# Designing a minibinder against ribosomal protein uL23

A binder at this site had to cover a hydrophobic patch of proline, leucine, isoleucine and aromatic side chains, bordered by polar and charged groups. Burying the patch would shed water favorably, but any polar group buried with it would need a new partner. The target was the large ribosomal subunit protein uL23 from Spirochaetia, and the binder was a helical protein of 78 residues.

Target sequence: MDYNDVIIRPVLSEKSTELSESAKYVFRVSLKANKHMIKKAVKEIFNVTAERVNVLIVRGKQKRVRHQYGITPAWKKAIVTLKEGEKIDLFENQ

Starting binder sequence: SEEAAEEALRRLRRLRRRYRRLPPEEAMLFKFLKYRIVKSGDLEGILREIDRDYRPYPRRTRRVLRAYKRAIEEVLAQ

Here is the predicted structure of the unmutated complex.
Amino acid sequence: MDYNDVIIRPVLSEKSTELSESAKYVFRVSLKANKHMIKKAVKEIFNVTAERVNVLIVRGKQKRVRHQYGITPAWKKAIVTLKEGEKIDLFENQ
Amino acid sequence: SEEAAEEALRRLRRLRRRYRRLPPEEAMLFKFLKYRIVKSGDLEGILREIDRDYRPYPRRTRRVLRAYKRAIEEVLAQ
Repeated sequence: MDYNDVIIRPVLSEKSTELSESAKYVFRVSLKANKHMIKKAVKEIFNVTAERVNVLIVRGKQKRVRHQYGITPAWKKAIVTLKEGEKIDLFENQ
Repeated sequence: SEEAAEEALRRLRRLRRRYRRLPPEEAMLFKFLKYRIVKSGDLEGILREIDRDYRPYPRRTRRVLRAYKRAIEEVLAQ
């Protein structure tokens, strides 16, 4: 699996905002991704070293579309904790 | 095309300066989007991702995403 396909997108929520203040960042990742792949992807994309990656599966939710019910697909959440002293450079130094 | 991707990046940098004080996780989203443009050059794919995967974002974030989307659309219309 290409490292470009490991991280699907950052997760933005009130809780993720609070986590980012303590160097913890939340991503939706490929269901096939493991902690090792996620650490490498974070290094490649953001040029930072993860100290810890916690992964969990978020269950699908029941969803109603017209007269049908379905369950949304499960997805994998990764919480990435950066090494002490590292942070993602979020300012544009262009 | 490579020229289209470069023009899109240039326009997004100008927009990012306009929105320079974003919360960290929003800034991270836009850094991630720029990374995807550099790696793939697939502007149409990026527009689809914005429409599909980013709609639940907070209102402020969606406003900035719409500006990014419009900039990319303008490049593609050239």

All structures were models, and every effect on binding was predicted from them rather than measured. Each design made several substitutions in the parent sequence, meaning the best binder so far, so no outcome isolated a single change.

## Helix 2 and the hydrophobic patch

The L29N, Y35Q and K39V substitutions reduced predicted affinity for the target. In the parent sequence, Leu29 lay against target Pro10 and Leu12, Tyr35 hydrogen-bonded to target Asn4 and leaned on Glu44 and Ile45, and Lys39 also touched Asn4. The design could not be placed reliably, so its contacts were unknown. Replacing hydrophobic surface with two amides was a plausible cost.

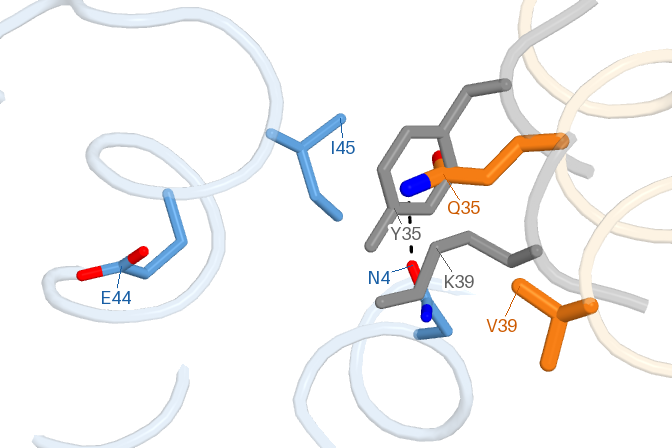
Y35Q and K39V near target Asn4, Glu44 and Ile45, with old side chains gray, new ones orange and target residues blue. In every panel, a dashed line is a polar contact in that particular model; some don't hold up in repeat predictions, and the text doesn't count them.

Predicted binding after M28W, R36L and Y57L was reduced, again without a dependable pose. The binder's Met28 had nestled among target Pro10, Tyr25, Phe27, Phe46 and Ile88, where a rigid indole may have been too bulky. Leucine at 57 could not make tyrosine's hydrogen bond to the target Pro10 backbone. The binder's Arg36 had only grazed the target.

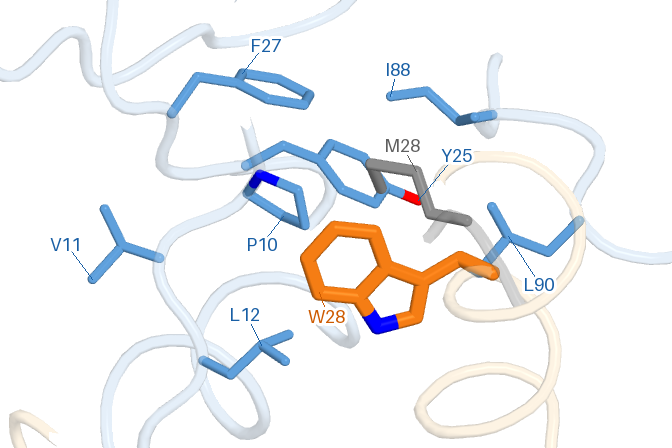
M28W among target Pro10, Tyr25, Phe27 and Ile88.

The computed effect of P24K, F32L and K39P was unfavorable. The binder's Phe32 had spanned target Ile7 through Pro10, plus Ile45 and Phe46, whereas Pro24 was peripheral. No trustworthy pose emerged. Leucine may have fitted the patch poorly, and proline at 39, lacking a backbone NH, may have disturbed helix 2.

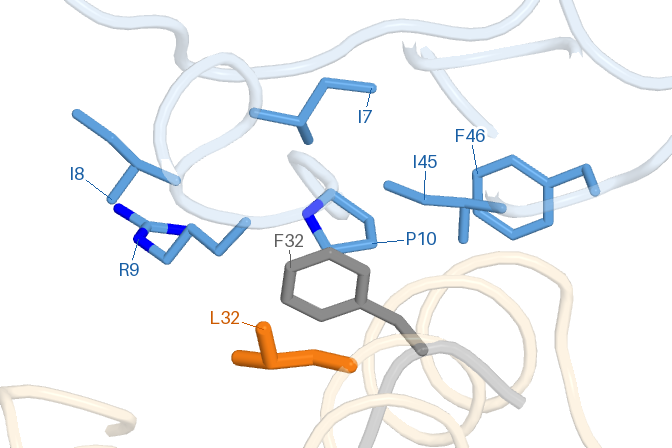
F32L, laid onto the parent's pose, beside target Ile7 through Pro10, Ile45 and Phe46.

## The polar rim and the strand around Arg9

The E25N, K31R and P56D substitutions greatly enhanced predicted affinity. The binder's Glu25 had hydrogen-bonded to target Thr17; asparagine, which both donates and accepts, bonded to Ser16 as well and touched Ser20. Arg31 kept lysine's contact with target Phe46, reached Glu92 and donated a hydrogen bond to the Asp89 backbone. Asp56 formed a salt bridge with target Arg9, where proline had made no lasting contact. These new pairings probably outweighed the loss of the binder's Tyr57 hydrogen bond. This design became the parent sequence.

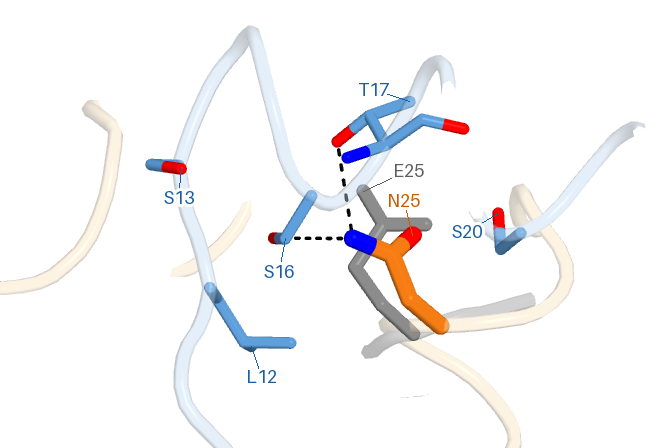
E25N beside target Leu12, Ser16, Thr17 and Ser20.

Modelled binding after L29V, R31K and F32V was essentially unchanged, and the parent sequence stayed. Val29 lost target Leu12, Lys31 lost the bond to target Asp89, and Val32 retained only target Ile7, Pro10 and Phe46. The binder's Asn25 also lost its hydrogen bonds. A new salt bridge from binder Arg36 to target Asp5 may have compensated, but the contacts did not fully explain this tolerance.

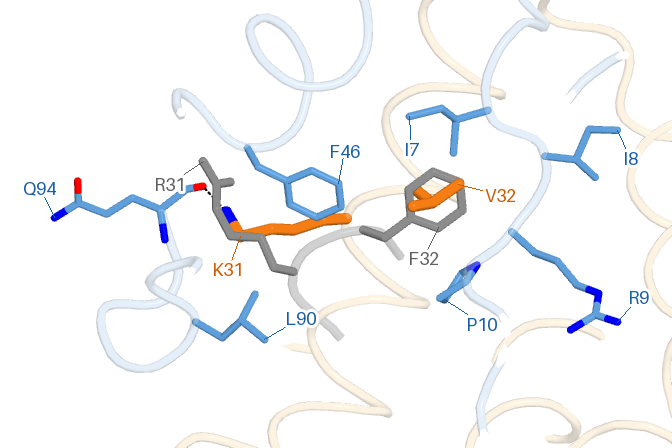
F32V and R31K near target Ile7, Pro10, Phe46 and Leu90.

The predicted effect of R13V, D53L and P58S was strongly unfavorable. On helix 3, Asp53 had formed a salt bridge with target Arg9, which leucine could not do. The binder's Arg13 had touched target Gln94, and its Pro58 had rested on target Leu12. With no credible new pose, the missing charge partner was only a likely contributor.

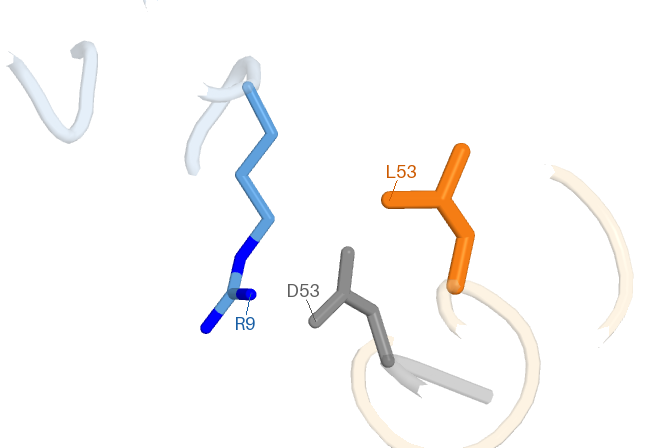
D53L opposite target Arg9.

The Y35Q, R52W and D53Q substitutions sharply reduced predicted affinity, and the binder's position was again uncertain. Glutamine at 53 was polar but could not replace the salt bridge to target Arg9. At 35, it removed the ring that had covered target Ile45. The binder's Arg52 had merely brushed target Ile8.

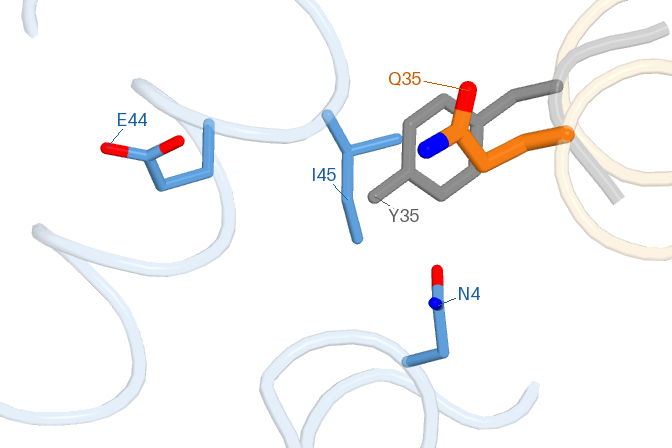
Y35Q near target Asn4, Glu44 and Ile45.

## The target's C-terminal loop and the Asn4 edge

Predicted binding after A27I, M28V and K34M was improved. Ile27 offered target Leu90 a larger hydrophobic partner than alanine had. Val28 kept methionine's contacts with target Pro10, Tyr25, Phe27 and Phe46 and added Ile88, suggesting that a compact side chain sufficed. Met34 gave up lysine's salt bridge to target Glu92, evidently an affordable loss. Elsewhere, binder Arg16 and Pro24 gained packing on target Leu90 and Tyr25, respectively. All three substitutions were carried forward.

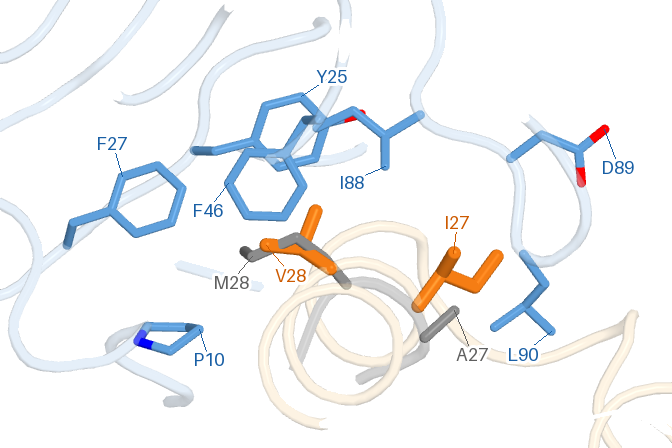
M28V and A27I among target Pro10, Tyr25, Phe27, Phe46, Ile88 and Leu90.

The computed effect of R13M, R20H and Y35L was markedly unfavorable. Leu35 still touched target Ile45 but lost tyrosine's hydrogen bonds and packing at Asn4 and Glu44. Met13 lost target Gln94, and His20 lost target Phe91. The binder's Phe32 also slipped off target Phe46, suggesting that changes at the edges had loosened the center.

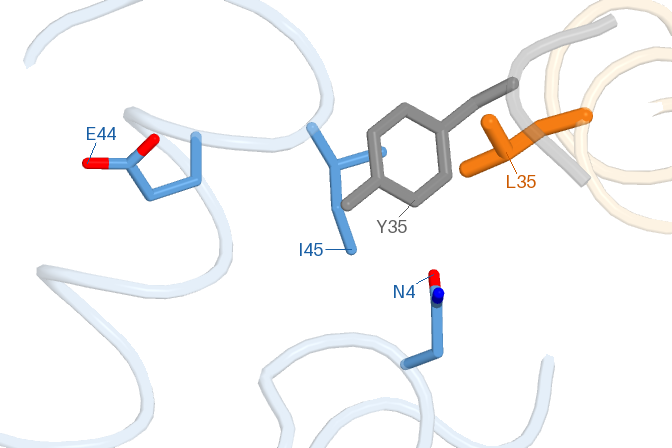
Y35L beside target Asn4, Glu44 and Ile45.

The R17I, R31L and R36Q substitutions were about neutral for predicted affinity and were not kept. Leu31 gave up arginine's hydrogen bonds to the backbone of target Phe46, Asp89 and Glu92, yet still packed against Phe46 and Leu90. Ile17 lost target Phe91, and Gln36 made no persistent contact. Hydrophobic packing at 31 may have offset the lost bonds, which always compete with bonds to water.

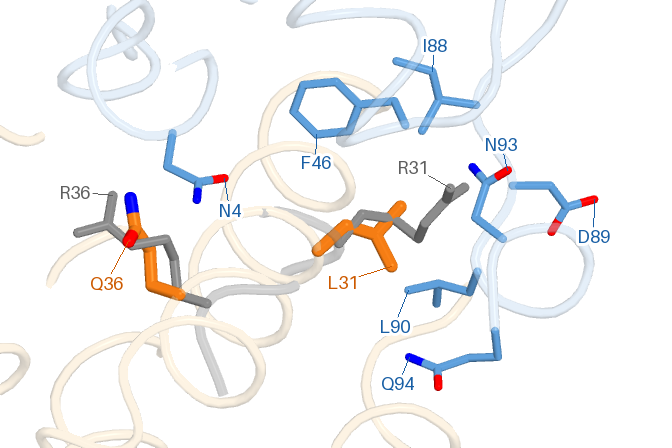
R31L and R36Q near target Asn4, Phe46, Asp89 and Leu90.

Modelled binding after I27M, R36K and K39R was improved. The longer, flexible Met27 kept target Leu90 and reached Phe91. Arg39 settled against target Asn4, which lysine had only skimmed, while Lys36 stayed marginal. These gains presumably outweighed some lost packing, including that of binder Val28 on target Pro10. This design became the new parent sequence.

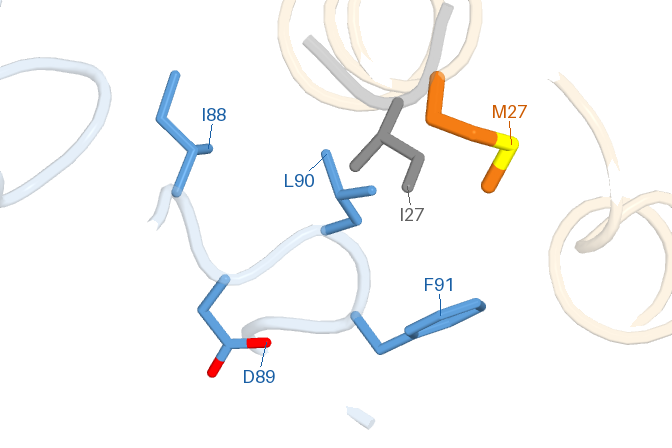
I27M beside target Ile88, Asp89, Leu90 and Phe91.

## The aromatic face of helix 2 and its flanks

The predicted effect of R13Y, Y35H and R39A was strongly unfavorable. His35 preserved both the hydrogen bond to target Asn4 and the contact with Ile45, so its contacts did not explain the drop. Tyr13 lost arginine's bond to the target Asn93 backbone, Ala39 scarcely reached Asn4, and binder Met27 left target Phe91. Both ends of the interface may have weakened together.

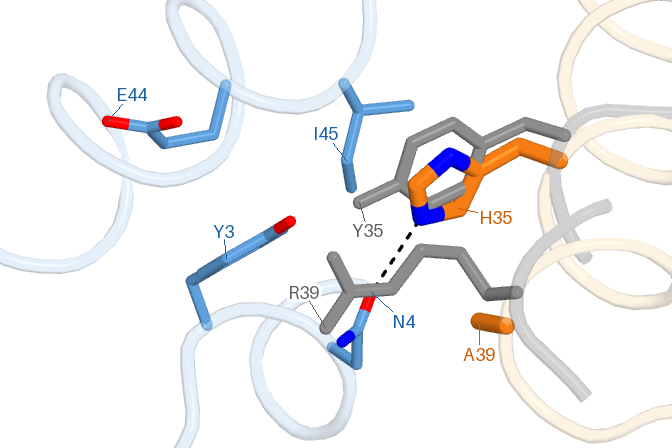
Y35H and R39A near target Tyr3, Asn4, Glu44 and Ile45.

The L29I, F32L and D56E substitutions greatly reduced predicted affinity. Leu32 retained only target Ile45 from phenylalanine's broad footprint, Ile29 lost target Leu12, and binder Tyr35 lost its bond to target Asn4. Glu56 kept the salt bridge to target Arg9. Poorer packing was the likeliest cause, though size alone could not explain it, since the earlier design with valines at 29 and 32 had been tolerated.

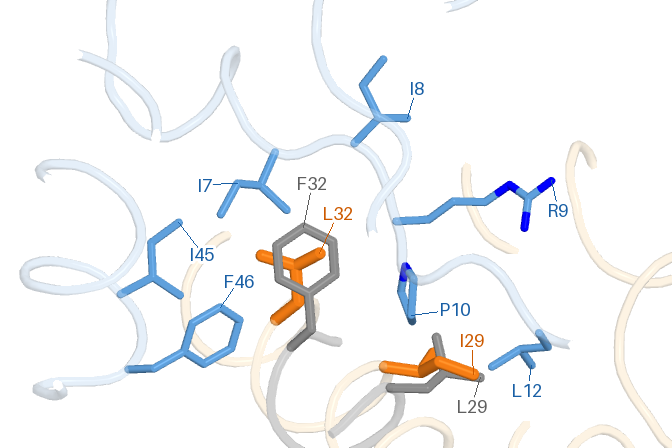
F32L and L29I against target Ile7 through Pro10, Leu12, Ile45 and Phe46.

Computed binding after R17S, R31L and D53E was much reduced. Leu31 lost arginine's backbone hydrogen bonds and a salt bridge to target Glu92, while Ser17 gave up only faint contacts. Glu53 still paired with target Arg9, but binder Asp56 no longer did, and binder Pro58 left target Leu12. Because R31L had appeared in a neutral design, the longer acid at 53 was a reasonable suspect, although the parent sequence had also changed since then.

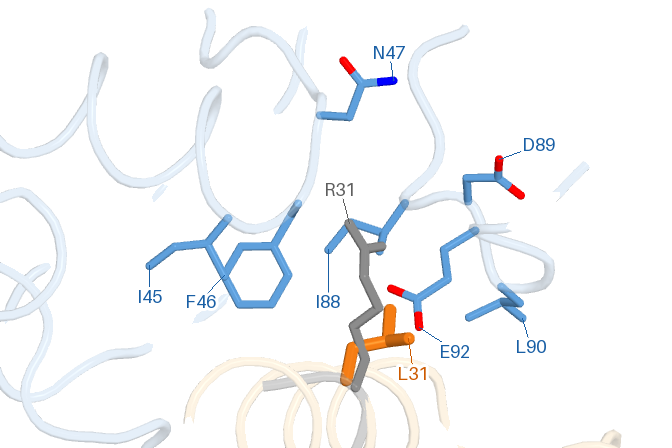
R31L near target Ile45, Phe46, Asp89, Leu90 and Glu92.

The predicted effect of R13V, R17K and Y35F was heavily unfavorable. Phe35 stayed on target Ile45 but had no hydroxyl for Asn4. Val13 touched target Asn93 without arginine's hydrogen bond, and Lys17 made no stable contact. Either lost bond could have contributed.

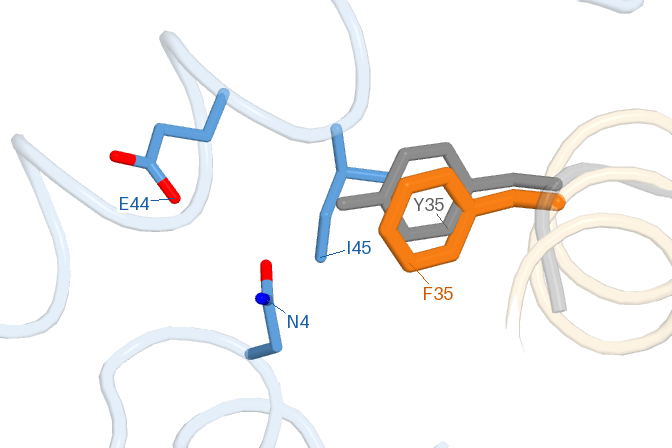
Y35F beside target Asn4, Glu44 and Ile45.

The P23S, Y35M and T61A substitutions substantially reduced predicted affinity. Met35 likewise kept target Ile45 and lost the Asn4 bond. Ser23 left target Thr17, and Ala61 hardly reached target Leu12, which threonine had packed against. The binder's Met27 also lost target Leu90 and Phe91, hinting at a wider shift.

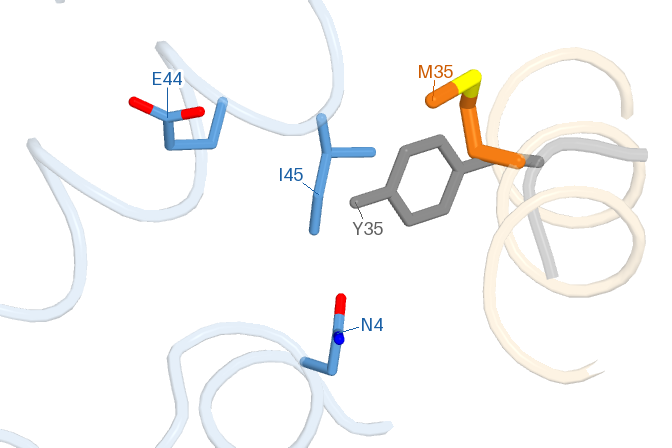
Y35M near target Asn4, Glu44 and Ile45.

Predicted binding after F32W, Y35H and T61S was greatly reduced. Despite its larger ring, Trp32 lost target Ile7 and Ile45. His35 again kept its contacts, Ser61 only grazed target Leu12, and binder Pro23 and Asn25 lost packing on target Thr17. The indole may have changed how helix 2 sat on the patch.

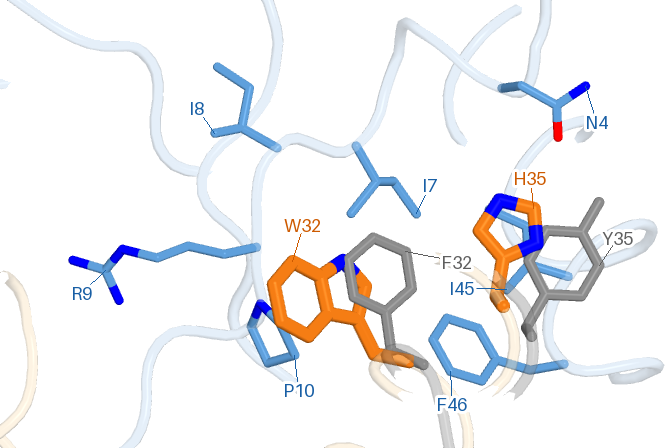
F32W and Y35H near target Asn4, Ile7 through Pro10, Ile45 and Phe46.

## What the site asked of a binder

The best design was the one produced by I27M, R36K and K39R. Relative to the start it carried E25N, A27M, M28V, K31R, K34M, R36K, K39R and P56D, and it was predicted to bind far better, with a confidently modelled interface.

Final binder sequence: SEEAAEEALRRLRRLRRRYRRLPPNEMVLFRFLMYKIVRSGDLEGILREIDRDYRDYPRRTRRVLRAYKRAIEEVLAQ

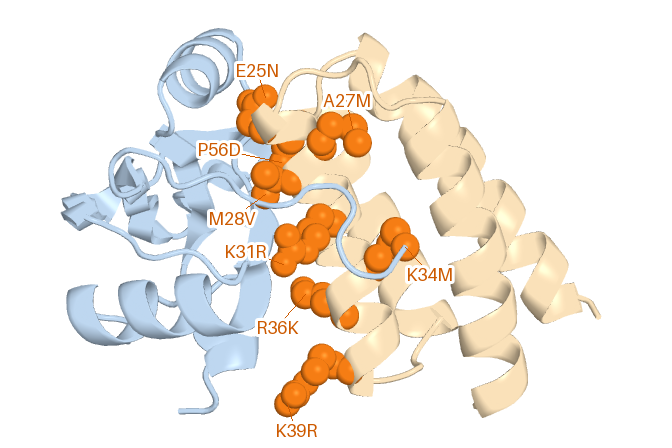
The final complex, with the target pale blue, the binder pale orange and side chains that differ from the start as orange spheres.

The predictions favored a hydrophobic center on helix 2: Met27 against target Leu90 and Phe91, a compact Val28 among the target's aromatics, Leu29 on target Pro10 and Leu12, and Phe32 across the patch. Designs with tryptophan at 28 or 32, or leucine at 32, fared worse.

At the rim, they favored matched polar groups: Asn25 for target Ser16, Thr17 and Ser20, and short acids at 53 and 56 for target Arg9. Arg31 suited the target's backbone carbonyls and Glu92, although designs with lysine or leucine there could break even. Tyr35 combined packing on target Ile45 with a hydrogen bond to Asn4, and Arg39 packed alongside it.

Every design that replaced the binder's Tyr35 or Asp53 was predicted to bind worse. The same held for Arg13, but it only ever changed together with one of those two. Although no substitution was tested alone, the predictions favored keeping these residues and avoiding shorter side chains at 61, where threonine helped cover target Leu12.